The chemical problem at this site on a cupin type-2 domain-containing protein is how to grip a surface made mostly of loops, where aspartates, glycines and a few basic residues sit among aromatic and other hydrophobic side chains. A binder has to cover the greasy parts while satisfying the polar groups beside them.

Target: MPALDPTAVPETRGSGYPEPFRSRMGDRLKRRLGEACGLTKFGVNLVTLGSGGQSALRHWHSLEDEFVYVLAGEVVLVSDAGEQTLGAGTCAGYPAGRRDAHHFVNRGTVPAVYLEIGNRIDGDNAFYPDDDLMWCDGGDGAYGAHKDGRRYSD

Starting design: MSEEEELLEKLSKMSFEELMKLVEETDSPYILFQILKVVADYPGEDAKKLYNALVKRYAEVTDENPENIKKYMKRYLERYRKRKKSET

Predicted complex (target, then binder):
Amino acid sequence: MPALDPTAVPETRGSGYPEPFRSRMGDRLKRRLGEACGLTKFGVNLVTLGSGGQSALRHWHSLEDEFVYVLAGEVVLVSDAGEQTLGAGTCAGYPAGRRDAHHFVNRGTVPAVYLEIGNRIDGDNAFYPDDDLMWCDGGDGAYGAHKDGRRYSD
Amino acid sequence: MSEEEELLEKLSKMSFEELMKLVEETDSPYILFQILKVVADYPGEDAKKLYNALVKRYAEVTDENPENIKKYMKRYLERYRKRKKSET
Repeated sequence: MPALDPTAVPETRGSGYPEPFRSRMGDRLKRRLGEACGLTKFGVNLVTLGSGGQSALRHWHSLEDEFVYVLAGEVVLVSDAGEQTLGAGTCAGYPAGRRDAHHFVNRGTVPAVYLEIGNRIDGDNAFYPDDDLMWCDGGDGAYGAHKDGRRYSD
Repeated sequence: MSEEEELLEKLSKMSFEELMKLVEETDSPYILFQILKVVADYPGEDAKKLYNALVKRYAEVTDENPENIKKYMKRYLERYRKRKKSET
């Protein structure tokens, strides 16, 4: 199979979050490189964050590992330990089950680019210490709910 | 054999009392979720007791609403049972 040109993989906007969280992601574009290569056991995404863009809500995963490698620009890693600016050539990893909730934010004016890798484990859930959101299963797929169980309308 | 398959095999050989103790002592969502898979094949009232303990402990270690955890785990078990049947 020939090598993949990442620029030939479509960029996608938005997120799977319900509102009001979807809008908070801001300027975030993904190219799903792993999917374009036919990978099914883990995801590989090339992410571009514009100024003010966020990778996700601050979260941790019960079953899935997450790994990020910064390729260009700078992002701020926000975790339980605080904030750390990451430039090109740096990385961060979050093993499944570690309650150290994290996300990346571009607080600069220059686009940041990073590679995001995570495995895909049926039964995984993400937990959000700062937000009134939990993922539930409706039989036909996951849906977002308030922590009291009320479903978001998306 | 994967590490997950080895763990599930070990858990499936544990007694009810051993599983209940592990549920009460572990702070690992991963271990709790593997025990949930064992409960899928567990008969009788002991399965119900294990399930209730799992929901409670999982909610504690994740700091989440137990009722949401219960809904999530119930739906996962339904899918897991269907998948296991198709593999035999």

The design is a helical, 88-residue minibinder that meets the target through helices 3 to 5 and the loop preceding helix 5. All structures and effects here come from computation, with nothing measured. Mutations are always on the binder, and each variant is compared with the baseline, the best design up to that point.

If the binder takes on Y58→K/E64→K/R79→L, its predicted engagement with the target is impaired. In the baseline, Y58 on helix 4 hydrogen-bonds to target S62, loop residue E64 pairs with target K147, and R79 on helix 5 pairs with target D122 and D137. The variant cannot be placed reliably, so blame is hard to assign, though lysine at 64 would face a like charge.

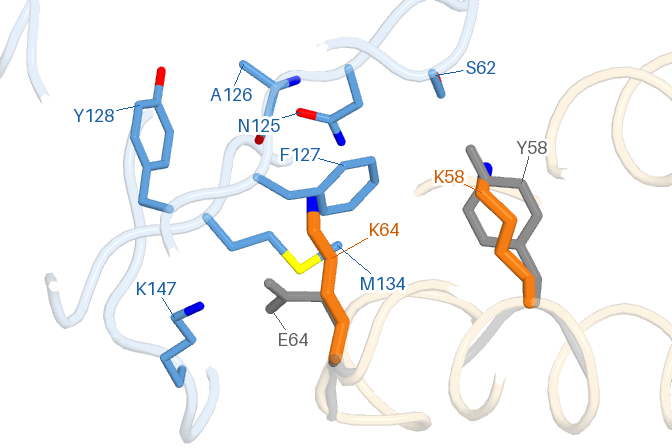
E64→K and Y58→K laid onto the earlier pose near target S62, F127 and K147, with old side chains gray, new ones orange and target residues blue. Each close-up shows one of several predicted models, with close polar atoms joined by dashes; the description keeps to bonds found in a majority of the models.

With E60→F/E64→L, the binder is predicted to bind less tightly. E60 on helix 4 only grazes target R99, whereas E64 lies against target F127 and M134 besides its salt bridge. No dependable pose emerges; losing that bridge is a plausible cause.

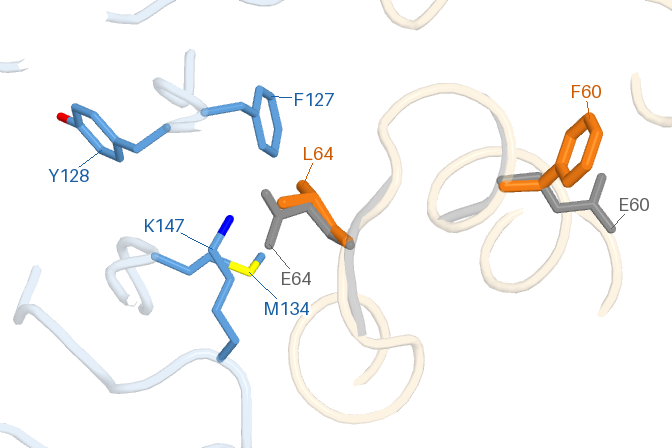
E64→L and E60→F laid onto the earlier pose, with target F127, M134 and K147.

It seems that N68→G, placed in the baseline, is strongly favorable to predicted binding. N68 on helix 5 rests on target M134 and hydrogen-bonds to the backbone of target H146 and K147. Glycine makes only light contact, but binder N65 now reaches target D148, and binder K71 bonds to the backbone of target G149. Removing the side chain probably lets the helix settle against this loop. This becomes the baseline.

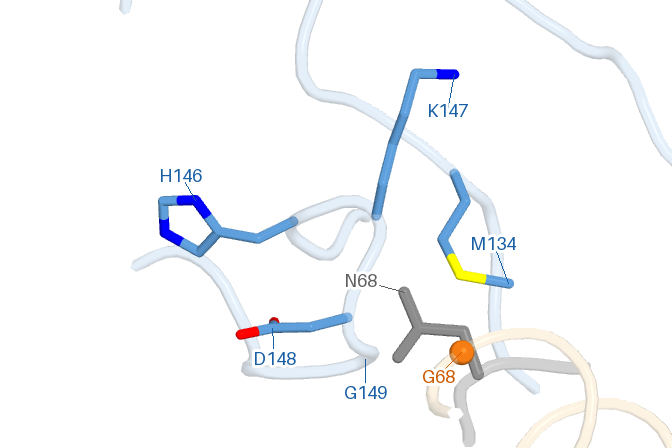
N68→G beside target M134 and the stretch from H146 to G149.

Given Y30→F/G68→N/K71→N, modelled engagement is weakened. F30 on helix 3 keeps tyrosine's contact with target L63. N68 regains its bond to target K147, while N71 trades the backbone of target G149 for that of D137. The result fits a preference for glycine at 68, although the other mutations may contribute.

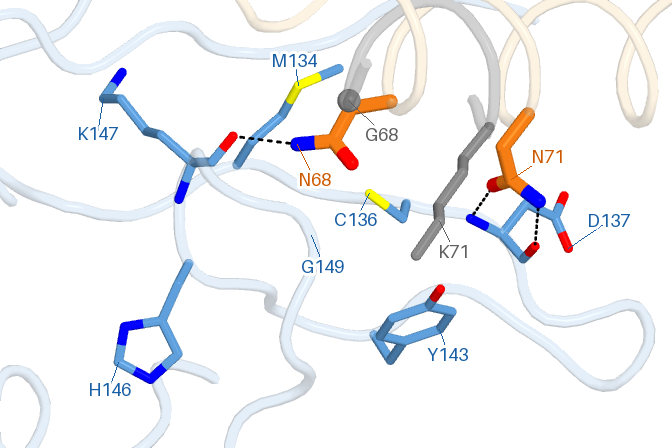
G68→N and K71→N near target M134, D137, K147 and G149.

With E67→K/Y72→M, both on helix 5, the binder appears to bind more tightly in the prediction. Position 67 still touches target D148, where a positive charge should be more welcome than a negative one. M72 gives up tyrosine's hydrogen bond to target G123 but stays against target N125. Either mutation could be responsible, and both are carried forward.

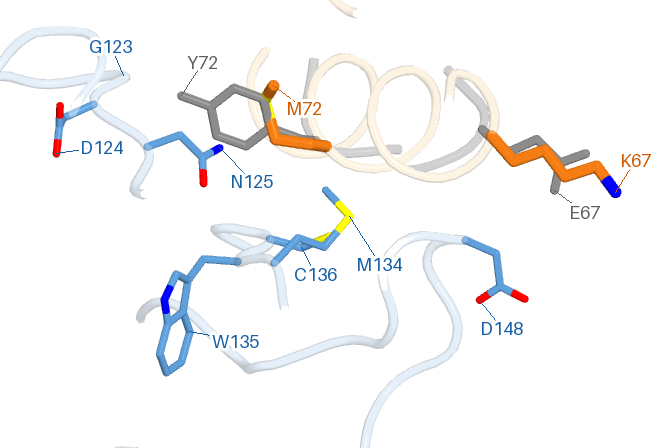
Y72→M and E67→K with target G123, N125, M134 and D148.

Y58→M/R79→I looks strongly unfavorable to computed binding. It removes the ring now lying against target F127 and the charge that pairs with target D122 and D137. The resulting pose is too uncertain to interpret.

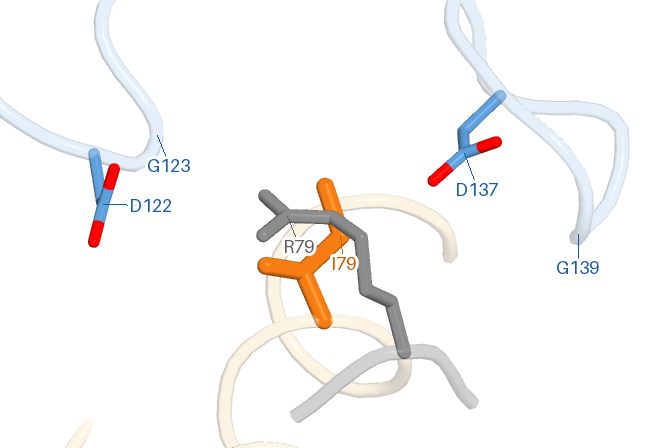
R79→I near target D122, G123, D137 and G139.

If the binder takes on F33→M/K71→V/R75→N, predicted engagement is enhanced. R75 on helix 5 touches target G138, whereas the shorter N75 fits along target C136 to G138 and hydrogen-bonds to target Y143. V71 keeps contact with target G149 without lysine's hydrogen bond, and M33 on helix 3 loosens its contact with target G123. Binder R79 also gains a bond to the backbone of target D137. N75 is a tempting explanation, but is not tested alone. All three join the baseline.

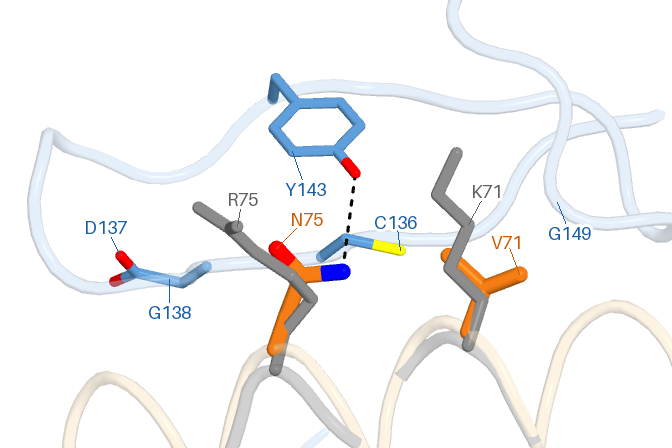
R75→N and K71→V with target C136 to G138, Y143 and G149.

With E64→L/R79→D, the binder is expected to bind much less tightly. L64 contacts target F127, M134 and K147 but cannot form glutamate's salt bridge. D79 replaces arginine's ion pairs with a negative charge close to target D137, so repulsion likely adds to the loss.

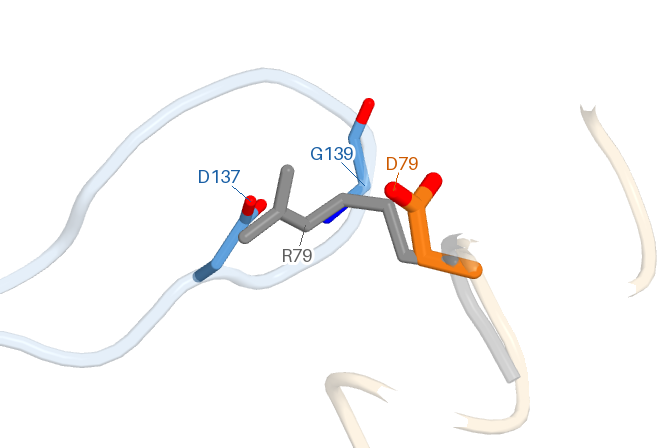
R79→D near target D137 and G139, with the old binder laid onto the new pose.

In the model, Y58→D/V61→M is highly unfavorable to binding. Baseline Y58 now hydrogen-bonds to target N125 while resting on F127, and aspartate is probably too short to do both. V61 on helix 4 bonds to target R99 through backbone, which methionine could in principle retain. With no trustworthy pose, the cause stays open.

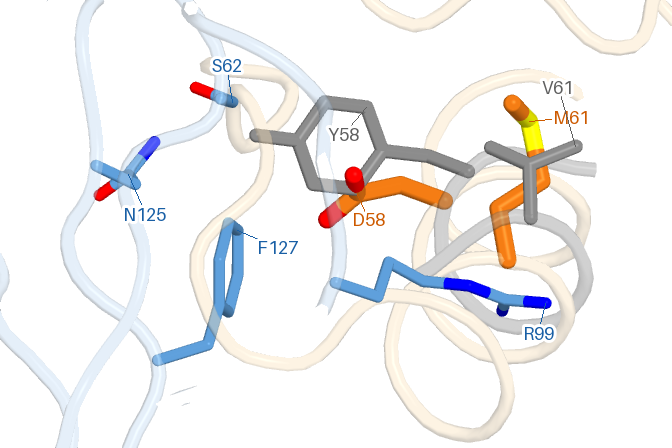
Y58→D and V61→M laid onto the earlier pose near target R99, N125 and F127.

With R79→G alone, predicted engagement is impaired. Arginine's salt bridges to target D122 and D137 disappear, along with its hydrogen bond, leaving faint contact with target G138 and G139. Binder N75 also loses touch with target D137 and G138. A long, positive side chain seems to help hold this end of the helix against the acidic loops.

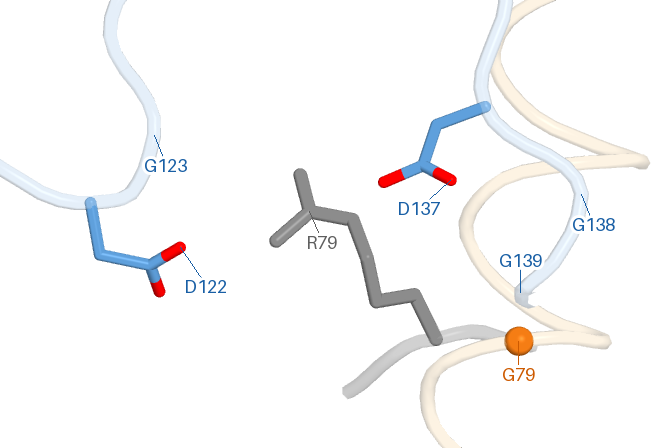
R79→G with target D122 and D137 to G139.

Carrying E64→V, the binder is predicted to bind far less tightly. Valine touches target M134 and K147, but loses both the salt bridge and the contact with target F127. Elsewhere, binder T62 leaves target W60, and binder Y76 loses its bond to target D122. Since this mutation stands alone, it suggests that glutamate helps set the position of the wider interface.

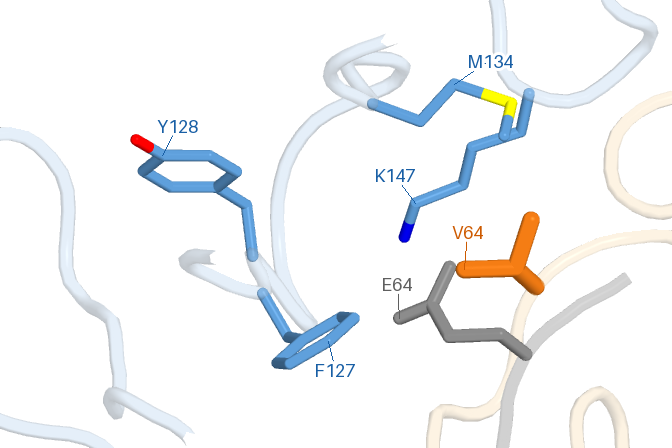
E64→V among target F127, Y128, M134 and K147.

It seems that E64→Y/V71→L is very unfavorable to modelled binding. L71 touches target G149 as valine does. Y64 contacts target F127, M134 and K147 and hydrogen-bonds to the backbone of target Y128 and L133. However, the salt bridge is gone, as is the backbone hydrogen bond that the baseline has between binder G68 and target K147. The added contacts apparently cannot compensate.

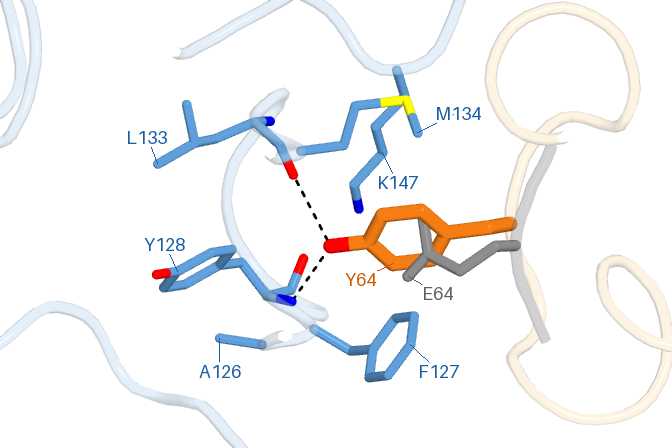
E64→Y near target F127, Y128, L133, M134 and K147.

If the binder takes on R83→Y, its predicted engagement is preserved. R83, late in helix 5, forms a salt bridge with target D122, while tyrosine finds no lasting partner. That bridge may be dispensable because binder Y76 and R79 already serve the same aspartate.

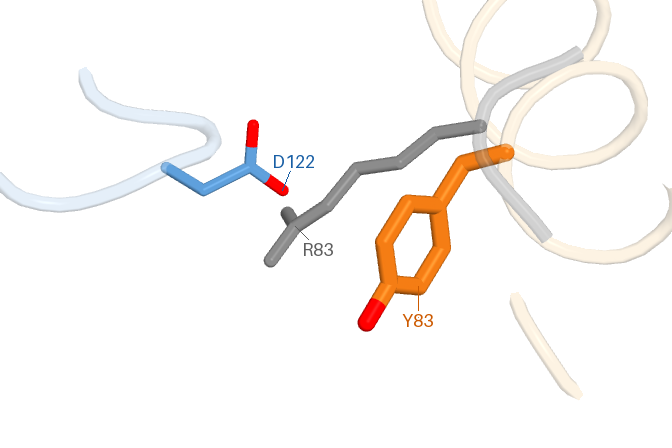
R83→Y beside target D122.

With E9→A/K10→E/E87→A, the binder appears to bind just as tightly in the model. Positions 9 and 10 are on helix 1, and 87 ends helix 5. None makes persistent target contact before or after, which fits the outcome.

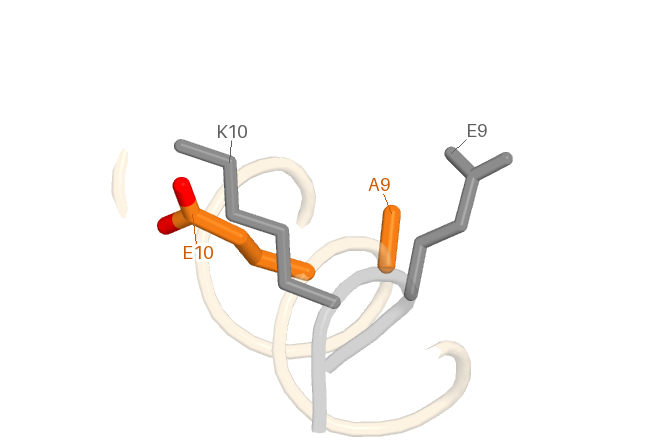
E9→A and K10→E, with no target residue near enough to draw.

Placed in the baseline, Y58→N/G68→R is strongly unfavorable to predicted binding. Asparagine lacks the ring that meets target F127, and arginine adds bulk and positive charge where glycine's backbone bonds to target K147. Crowding is plausible, but no reliable pose is available to check it.

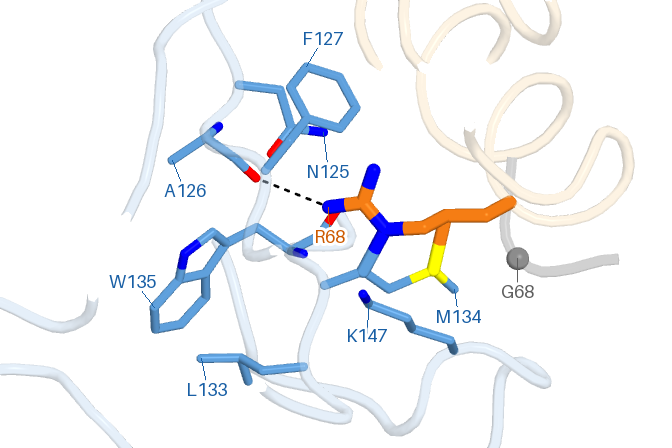
G68→R near target N125, F127, M134 and K147.

Given K37→G/Y58→L/E64→F, computed engagement is greatly impaired. K37 on helix 3 has only a glancing contact with target D122 to lose. L58 keeps neither of tyrosine's partners, target N125 and F127. F64 meets target F127, M134 and K147 with no charge to offer. The binder shifts, and its G68 loses the backbone bond to the target.

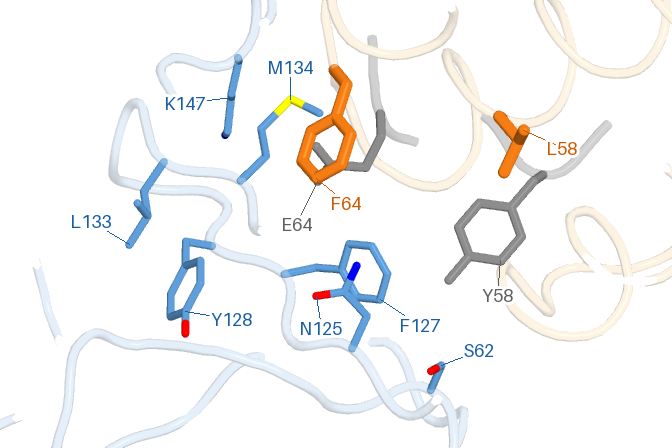
E64→F and Y58→L near target N125, F127, M134 and K147.

With V61→K/E64→I/R79→E, the binder is predicted to bind much less tightly. Its placement is unresolved, but the chemistry suggests reasons: K61 would sit near target R99, I64 cannot pair with target K147, and E79 would face target D122 and D137.

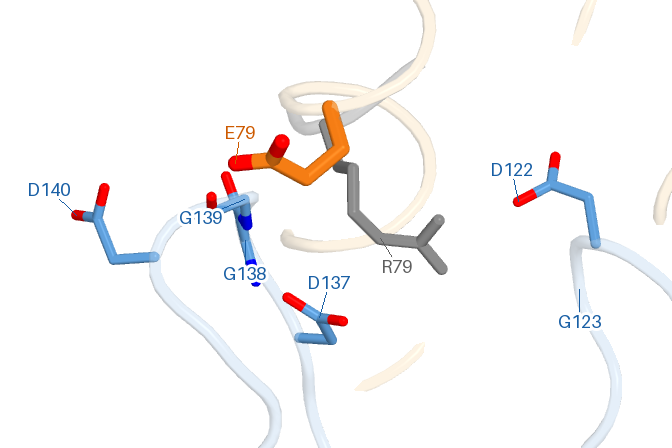
R79→E laid onto the earlier pose near target D122 and D137 to D140.

The best design overall carries F33→M/E67→K/N68→G/K71→V/Y72→M/R75→N. Its predicted binding is far better than that of the starting design, and its interface is modelled with confidence.

Final design: MSEEEELLEKLSKMSFEELMKLVEETDSPYILMQILKVVADYPGEDAKKLYNALVKRYAEVTDENPKGIKVMMKNYLERYRKRKKSET

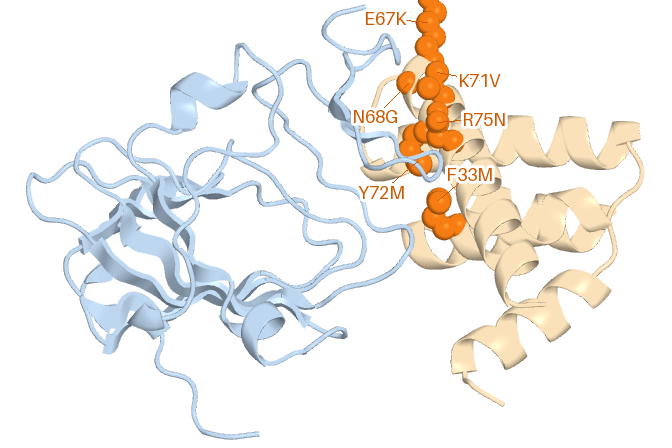
The final complex, with the target pale blue, the binder pale orange and side chains that differ from the start as orange spheres.

For this target, the predictions favor glutamate at binder position 64 opposite target K147, arginine at 79 between target D122 and D137, and glycine at 68, where the helix approaches the target's backbone. Each is supported by a single mutation. Tyrosine at 58, against target N125 and F127, also looks worth keeping, although its replacements always come with other changes.

With less certainty, they favor lysine at 67 near target D148, valine at 71 against G149, methionine at 72 over N125 and M134, and asparagine at 75 bonding to Y143. Binder T62 against target W60 and F127, and binder Y76 at target D122, contribute contacts but are untested. Positions 9, 10, 83 and 87 look tolerant. The predictions argue against hydrophobic or aromatic replacements at 64, added bulk at 68, and an acid or other loss of positive charge at 79.